User: A tyrosine sits amid the helical site this nanobody is modelled against, on the NB-ARC and TPR domain protein from Lasallia pustulata.

Target: MAEAEAMYRRALEGSEKAWGPEHTSTLDTVDNLGNLYNNQGKMAEAEAMYRRALEGYEKAWGPEHTSTLDTINKLGVLYADQGKMAEAEAMYRRALEGYEKAWGPR

Starting nanobody: EVKLVESGGGLVQPGGSLRLSCAASGRILSLTLVGWYRQTPGKQRDLVAGIYVLDKPFYGDSVKGRFTISRDNTKNTVYLQMNSLKPEDTAVYYCAARRGFSRDPNDMDYWGQGTQVTVSS

Predicted structure:
Amino acid sequence: MAEAEAMYRRALEGSEKAWGPEHTSTLDTVDNLGNLYNNQGKMAEAEAMYRRALEGYEKAWGPEHTSTLDTINKLGVLYADQGKMAEAEAMYRRALEGYEKAWGPR
Amino acid sequence: EVKLVESGGGLVQPGGSLRLSCAASGRILSLTLVGWYRQTPGKQRDLVAGIYVLDKPFYGDSVKGRFTISRDNTKNTVYLQMNSLKPEDTAVYYCAARRGFSRDPNDMDYWGQGTQVTVSS
């Protein structure tokens, strides 16, 4: 519970110092905090973390990288759990279109 | 955490139809992919059909045109309508799901217990 959050926050501070706030190792910790907040039902905090990770992954690897698409999917799931169906649909459409390009059948 | 319960399997004559149901214990809109896989003894699980969120289905080559997958988000249930059944469709059918996009059975997060489908005269 609080032990895991404290651990991830410590790791985040360390990663930010070592590599900066937008390095992919830092963004992985941001994503993990998002997962933790989501599991705690802290939806606003989870969204903030996922949006930060998404922005960073888009810059680092582009909009169709699997880390970017997985983060978009997590936002979709988060919105669906809140009953925000229009927002969920937008995220899911973007993620699915990206996956179809990257892995799509021919 | 998510439980998948299959139903609708059974014995049917060639050319017959069956409808499988997969009921989820959670909200299926949060399951990015729900699919059906089948297994005969001594073989690995093969894709039958799957459906992504936003009702985007896909099918294994051997069932295209005969099977239809659908989802009902209000009932948290995915259906597999199986028409024109053949003896080679005989297998244990498993419902599976994940929070992601890979269709590989090894990447599924959740599995049901399986339901037997037997097509024989």
């Amino acid at each position: 519970m609080a032990e895991a959050e404290a651990m991830y926050r410590r790791a985040l501070e360390g990663s930010e110092k070592a590599w900066g706030p937008e390095h992919t190792s830092t963004l992985d910790t941001v994503d993990n905090l998002g997962n933790l907040y989501n599991n705690q039902g802290k939806m606003a905090e989870a969204e903030a973390m996922y949006r930060r990770a998404l922005e960073g992954y888009e810059k680092a690897w582009g909009p169709e990288h699997t880390s970017t698409l997985d983060t978009i999917n997590k936002l979709g799931v988060l919105y669906a759990d809140q009953g925000k169906m229009a927002e969920a649909e937008a995220m899911y459409r973007r993620a699915l279109e990206g996956y179809e390009k990257a892995w799509g059948p021919r | 955490e998510v439980k998948l319960v299959e139903s609708g399997g059974g014995l049917v004559q060639p050319g017959g139809s069956l409808r499988l149901s997969c009921a989820a214990s959670g909200r299926i809109l949060s399951l990015t992919l729900v699919g059906w896989y089948r297994q005969t003894p001594g073989k690995q699980r093969d894709l039958v059909a799957g459906i992504y969120v936003l009702d985007k289905p896909f099918y294994g080559d051997s069932v295209k045109g005969r099977f239809t997958i659908s989802r009902d988000n209000t009932k948290n249930t995915v259906y597999l309508q199986m028409n024109s059944l053949k003896p080679e469709d005989t297998a244990v059918y498993y419902c599976a799901a994940r929070r992601g996009f890979s269709r590989d059975p090894n990447d599924m997060d959740y599995w049901g217990q399986g339901t037997q489908v037997t097509v024989s005269s």

How does the binder meet that tyrosine?

Expert: All structures and outcomes here are computed, not measured, so real binding may differ. With each chain numbered sequentially, binder Leu29 in CDR1 and Val53 and Leu54 in CDR2 surround that residue, target Tyr92. Nearby, binder Phe101 in CDR3 lies against target Asn73, Ala95, Leu96 and Tyr99. This design is the baseline until a trial improves on it.

User: What is the net effect of the binder changes Leu29→Ser, Thr32→Val, Lys56→Arg and Met108→Leu?

Expert: A predicted loss in binding, so the baseline stays. Binder Leu29 originally nestles against target Ala80, Met85 and Tyr92, and binder Thr32 hydrogen-bonds to target Asn73. The variant has no reliable pose, and no single change can be blamed.

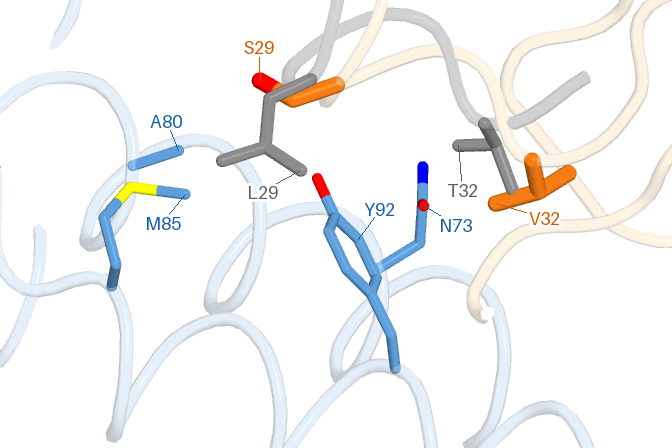
Leu29→Ser and Thr32→Val, with old side chains gray, new ones orange, and target Asn73, Ala80, Met85 and Tyr92 blue. Throughout, dashed lines are the polar contacts of just the one model drawn; some don't hold up in repeat predictions, and the text doesn't count them.

User: How would Val53→Met with Phe101→His alter engagement?

Expert: They weaken predicted engagement and are dropped. The variant's placement is uncertain, but histidine is smaller and more polar than phenylalanine and may suit target Ala95, Leu96 and Tyr99 less well. Methionine could also crowd target Tyr92.

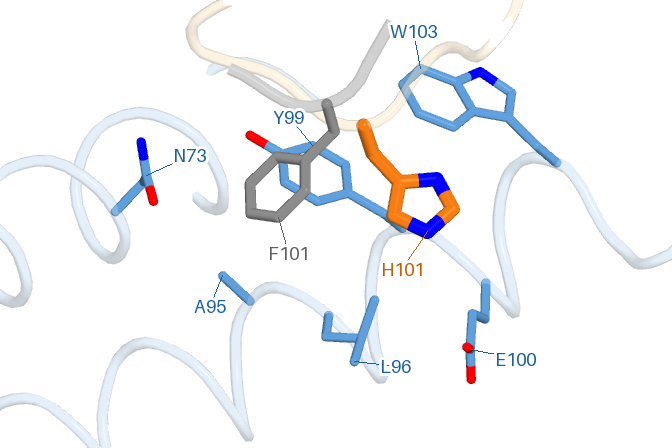
Phe101→His beside target Asn73, Leu96, Tyr99 and Trp103.

User: Is binding preserved with Leu29→Tyr, Leu54→Phe, Arg99→Lys and Gly100→Ser?

Expert: No, predicted binding falls. Binder Leu54 lies along target Glu89, Tyr92 and Arg93, while the two CDR3 residues only graze the target. Rings may fit poorly where the leucines sit, though no dependable pose confirms it.

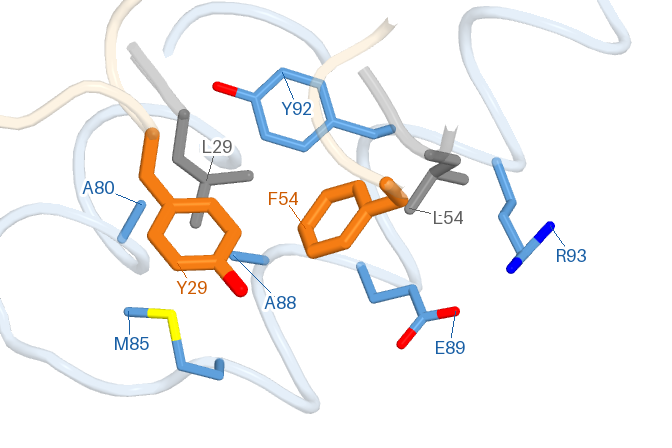
Leu54→Phe and Leu29→Tyr near target Met85, Glu89, Tyr92 and Arg93.

User: Do Arg27→Gln, Thr32→Ala, Leu54→Phe and Phe101→Met make a better binder?

Expert: No, it is predicted worse, with no settled placement. Alanine lacks the hydroxyl that bonds to target Asn73, and methionine offers a flexible chain where a flat ring meets target Leu96 and Tyr99. Either could matter, as could the other changes.

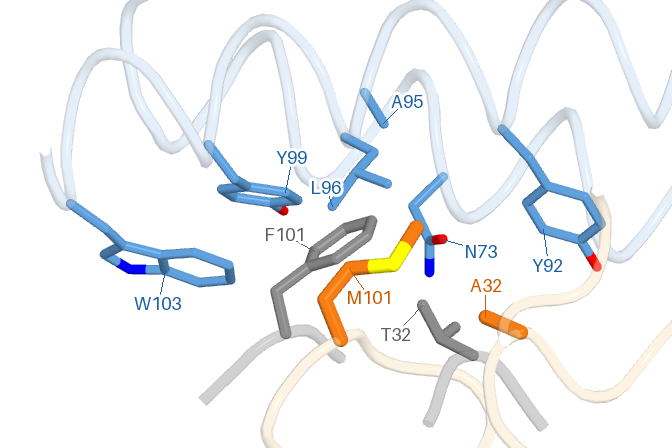
Phe101→Met and Thr32→Ala near target Asn73, Tyr92, Leu96 and Tyr99.

User: Would Leu29→Phe with Leu54→Tyr leave binding unaffected?

Expert: No, binding is expected to drop. Both leucines touch target Tyr92, and the new contacts cannot be assigned reliably. The replacements keep plenty of nonpolar surface, so shape may be the difficulty.

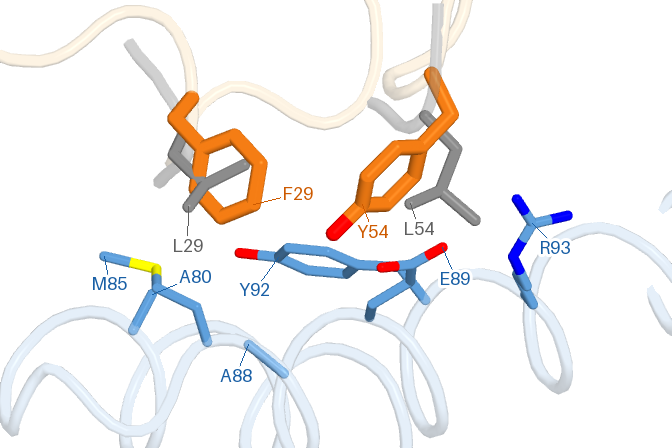
Leu29→Phe and Leu54→Tyr around target Met85, Glu89, Tyr92 and Arg93.

User: What is the net result of Leu29→Ile with Phe101→Asp?

Expert: A computed loss in binding, so the starting design remains the baseline. Isoleucine shifts a branch beside target Ala80 and Met85, while aspartate brings charge to the largely nonpolar patch around target Leu96. Burying that charge is plausibly costly, but the pose is unresolved.

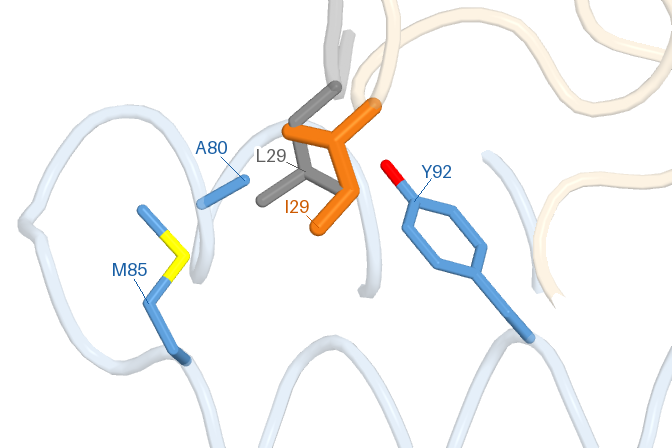
Leu29→Ile beside target Ala80, Met85 and Tyr92.

User: What do Thr32→Val and Tyr52→Phe do to engagement?

Expert: They strengthen predicted engagement, and both enter the baseline. Binder position 32 trades its hydrogen bond to target Asn73 for packing against target Tyr92, whose ring probably suits valine. Binder position 52 loses steady contact with target Leu96.

Elsewhere, binder Arg99 gains a backbone hydrogen bond to target Asn73 and a salt bridge with target Asp81, whose backbone now bonds to binder Arg27. Thr32→Val also appears in the first trial, so a losing combination need not condemn each member.

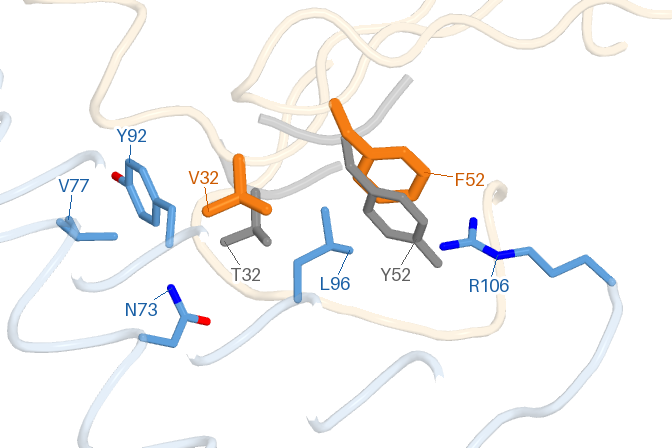
Thr32→Val and Tyr52→Phe with target Asn73, Val77, Tyr92 and Leu96.

User: Does binding hold up with Leu29→Gln and Phe101→Arg?

Expert: No, it is predicted to fall sharply. In this baseline, binder Phe101 also reaches target Tyr92 and Trp103. Both changes put polar or charged groups at largely nonpolar contacts, which may explain why no convincing pose emerges.

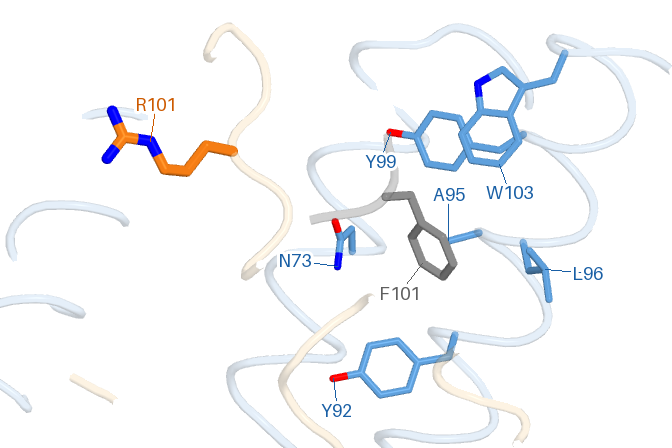
Phe101→Arg, overlaid on the earlier design's pose, among target Tyr92, Leu96, Tyr99 and Trp103.

User: Is the variant with Ser30→Gly and Ser102→Gly the better binder?

Expert: No, it is predicted far worse and cannot be placed reliably. Binder Ser30 hydrogen-bonds to target Asp81, whereas binder Ser102 just brushes target Trp103. Glycine removes the bonding hydroxyl and may also loosen both loops.

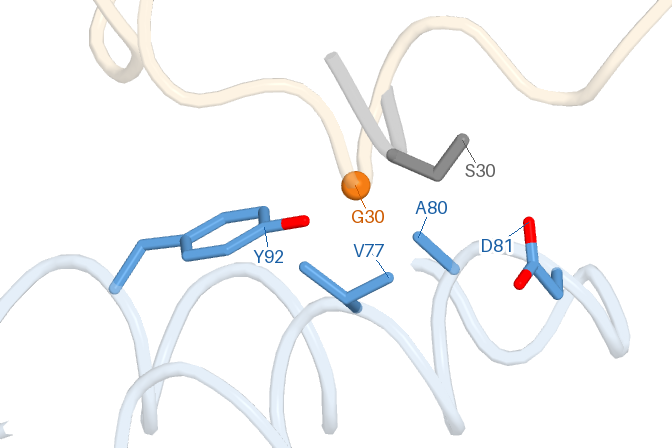
Ser30→Gly, overlaid on the earlier design's pose, near target Val77, Asp81 and Tyr92.

User: Is binding indifferent to Leu29→Phe with Leu54→His?

Expert: No, modelled binding drops steeply. Binder Leu29 meets target Ala80, Met85 and Tyr92, and binder Leu54 meets target Glu89 and Arg93. Rings at both positions again leave the pose uncertain, suggesting a poor fit at one or both.

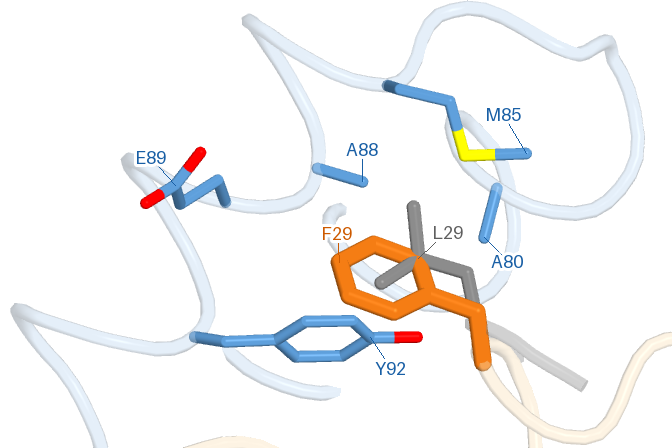
Leu29→Phe beside target Ala80, Met85, Ala88 and Tyr92.

User: On balance, what comes of Ser30→Leu and Phe52→Gln?

Expert: A large predicted loss, so the baseline holds. Leucine cannot reproduce serine's hydrogen bond to target Asp81, while binder Phe52 has no steady contact to lose. That points toward position 30, although the changes are paired and the new pose is unreliable.

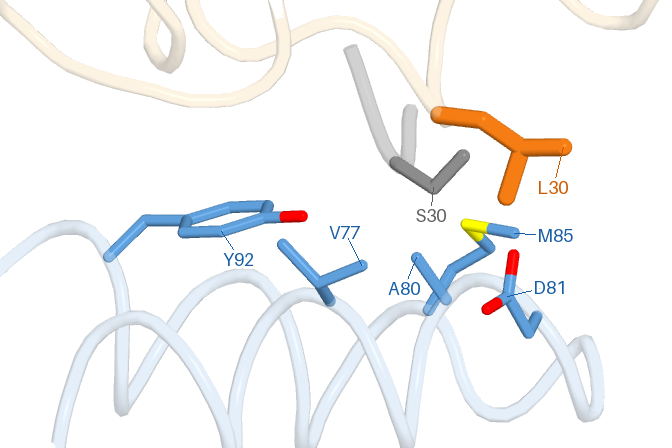
Ser30→Leu near target Val77, Ala80, Asp81 and Tyr92.

User: How does engagement respond to Gly100→Thr and Asn106→Gly?

Expert: It is predicted to strengthen, and both CDR3 changes carry forward. Binder position 100 skims target Asn73 before and after, and binder position 106 makes no lasting contact either way. The contacts do not explain this gain.

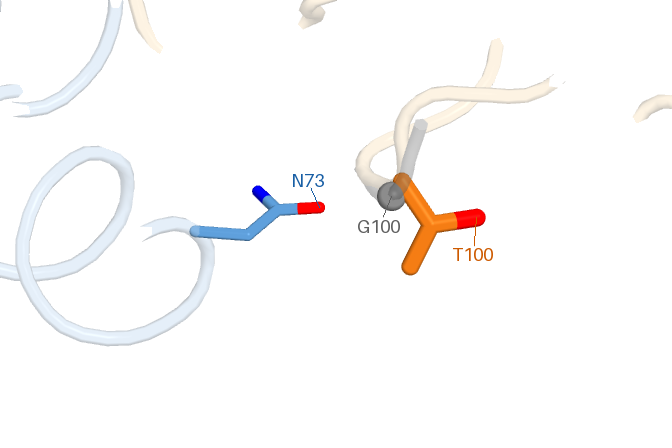
Gly100→Thr beside target Asn73.

User: Is binding preserved with Leu29→Ala and Arg98→Thr?

Expert: Preserved and improved in the prediction, making this the baseline. Binder Leu29 rests against target Ala80, Met85, Ala88 and Tyr92, with a backbone hydrogen bond to the tyrosine, whereas alanine only grazes the first two. Binder position 98 has no steady contact in either form.

Binder Ser30 now touches target Val77 and makes a backbone hydrogen bond to target Tyr92. The salt bridge with target Asp81 passes from binder Arg99 to Arg27, while binder Arg27 and Leu54 lose packing against target Gly83 and Tyr92, respectively. A smaller side chain may let CDR1 resettle, but Arg98→Thr could contribute too.

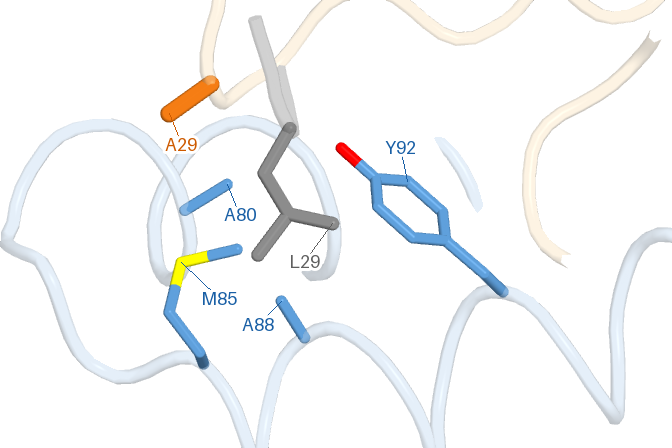
Leu29→Ala with target Ala80, Met85, Ala88 and Tyr92.

User: Does Val53→Leu with Phe58→Asp give the better binder?

Expert: No, it is predicted much worse, without a trustworthy pose. Binder Val53 sits against target Tyr92, and binder Phe58 lightly touches target Arg106. Leucine, like methionine earlier, may be too long at position 53, though trading a ring for a charge at 58 could also hurt.

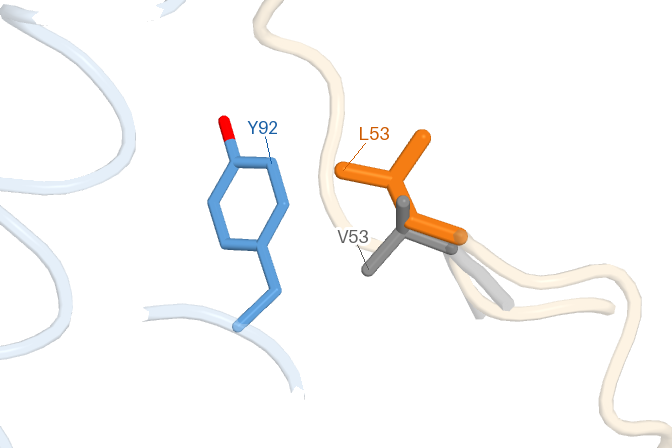
Val53→Leu beside target Tyr92.

User: Would Ile28→Thr, Pro57→Ile, Phe58→Tyr and Asp109→Ala leave binding as it is?

Expert: No, computed binding rises, and all four join the baseline. Only binder Tyr58 makes steady contact, settling against target Trp103 and Arg106, whose flat groups can suit an aromatic ring. It is a plausible contributor, though not isolated. Binder Leu54 gains contact with target Leu96 as binder Phe52 loses it, and binder Arg103 leaves target Trp103.

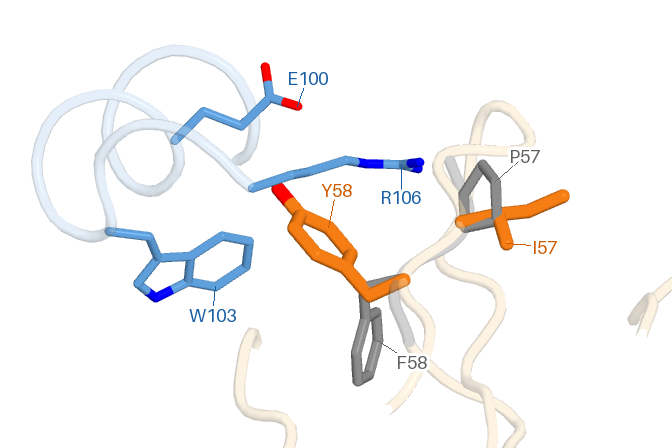
Phe58→Tyr and Pro57→Ile near target Glu100, Trp103 and Arg106.

User: What is the net effect of Ile57→Ala with Ser102→Thr?

Expert: A predicted loss, so neither is kept. Binder position 57 still has no steady contact, and 102 still brushes target Trp103. However, binder Tyr58 and Phe101 both lose their packing against that tryptophan. This may outweigh the gains: binder Arg103 against the same ring, binder Phe52 against target Leu96, and a backbone hydrogen bond between binder Phe101 and target Asn73.

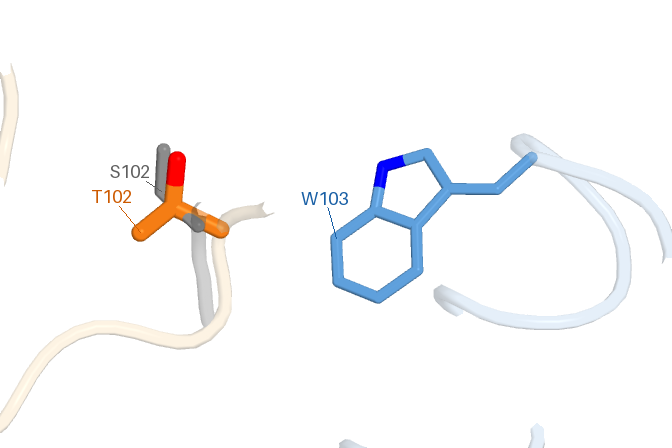
Ser102→Thr beside target Trp103.

User: Which design is best overall?

Expert: The one carrying Ile28→Thr, Leu29→Ala, Thr32→Val, Tyr52→Phe, Pro57→Ile, Phe58→Tyr, Arg98→Thr, Gly100→Thr, Asn106→Gly and Asp109→Ala. It is predicted to bind far better than the start, with a confidently modelled interface.

Its sequence: EVKLVESGGGLVQPGGSLRLSCAASGRTASLVLVGWYRQTPGKQRDLVAGIFVLDKIYYGDSVKGRFTISRDNTKNTVYLQMNSLKPEDTAVYYCAATRTFSRDPGDMAYWGQGTQVTVSS

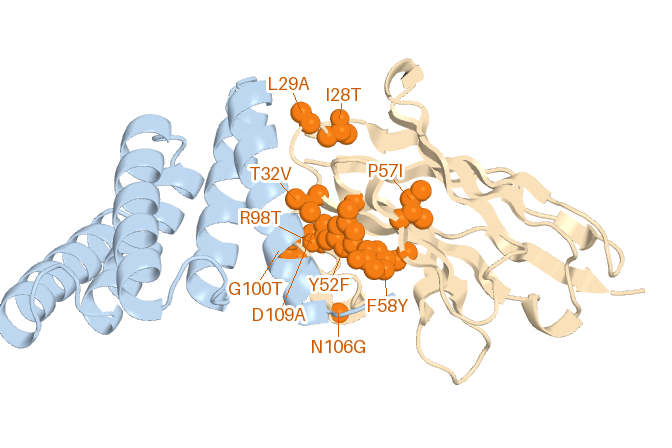
The whole final complex, with the target pale blue, the binder pale orange and side chains that differ from the start as orange spheres.

User: What does this target want from a binder?

Expert: The predictions favor a nonpolar core, with binder Phe101 spanning target Asn73, Tyr92, Ala95, Leu96, Tyr99 and Trp103, and compact binder Val32 and Val53 against target Tyr92. Aromatic binder Phe52 and Tyr58 meet target Trp103, while binder Leu54 lies along target Glu89, Arg93 and Leu96.

Around that core they favor matched polar groups. Binder Ser30 hydrogen-bonds to target Asp81, binder Arg27 and Lys56 form salt bridges with target Asp81 and Glu100, respectively, and binder Arg99 makes a backbone hydrogen bond to target Asn73. Alanine suffices at binder position 29.

Since every trial combines changes, the cautions are inferences. In the binder, the predictions disfavor replacing Phe101 or Ser30, lengthening Val53, and putting rings at positions 29 and 54.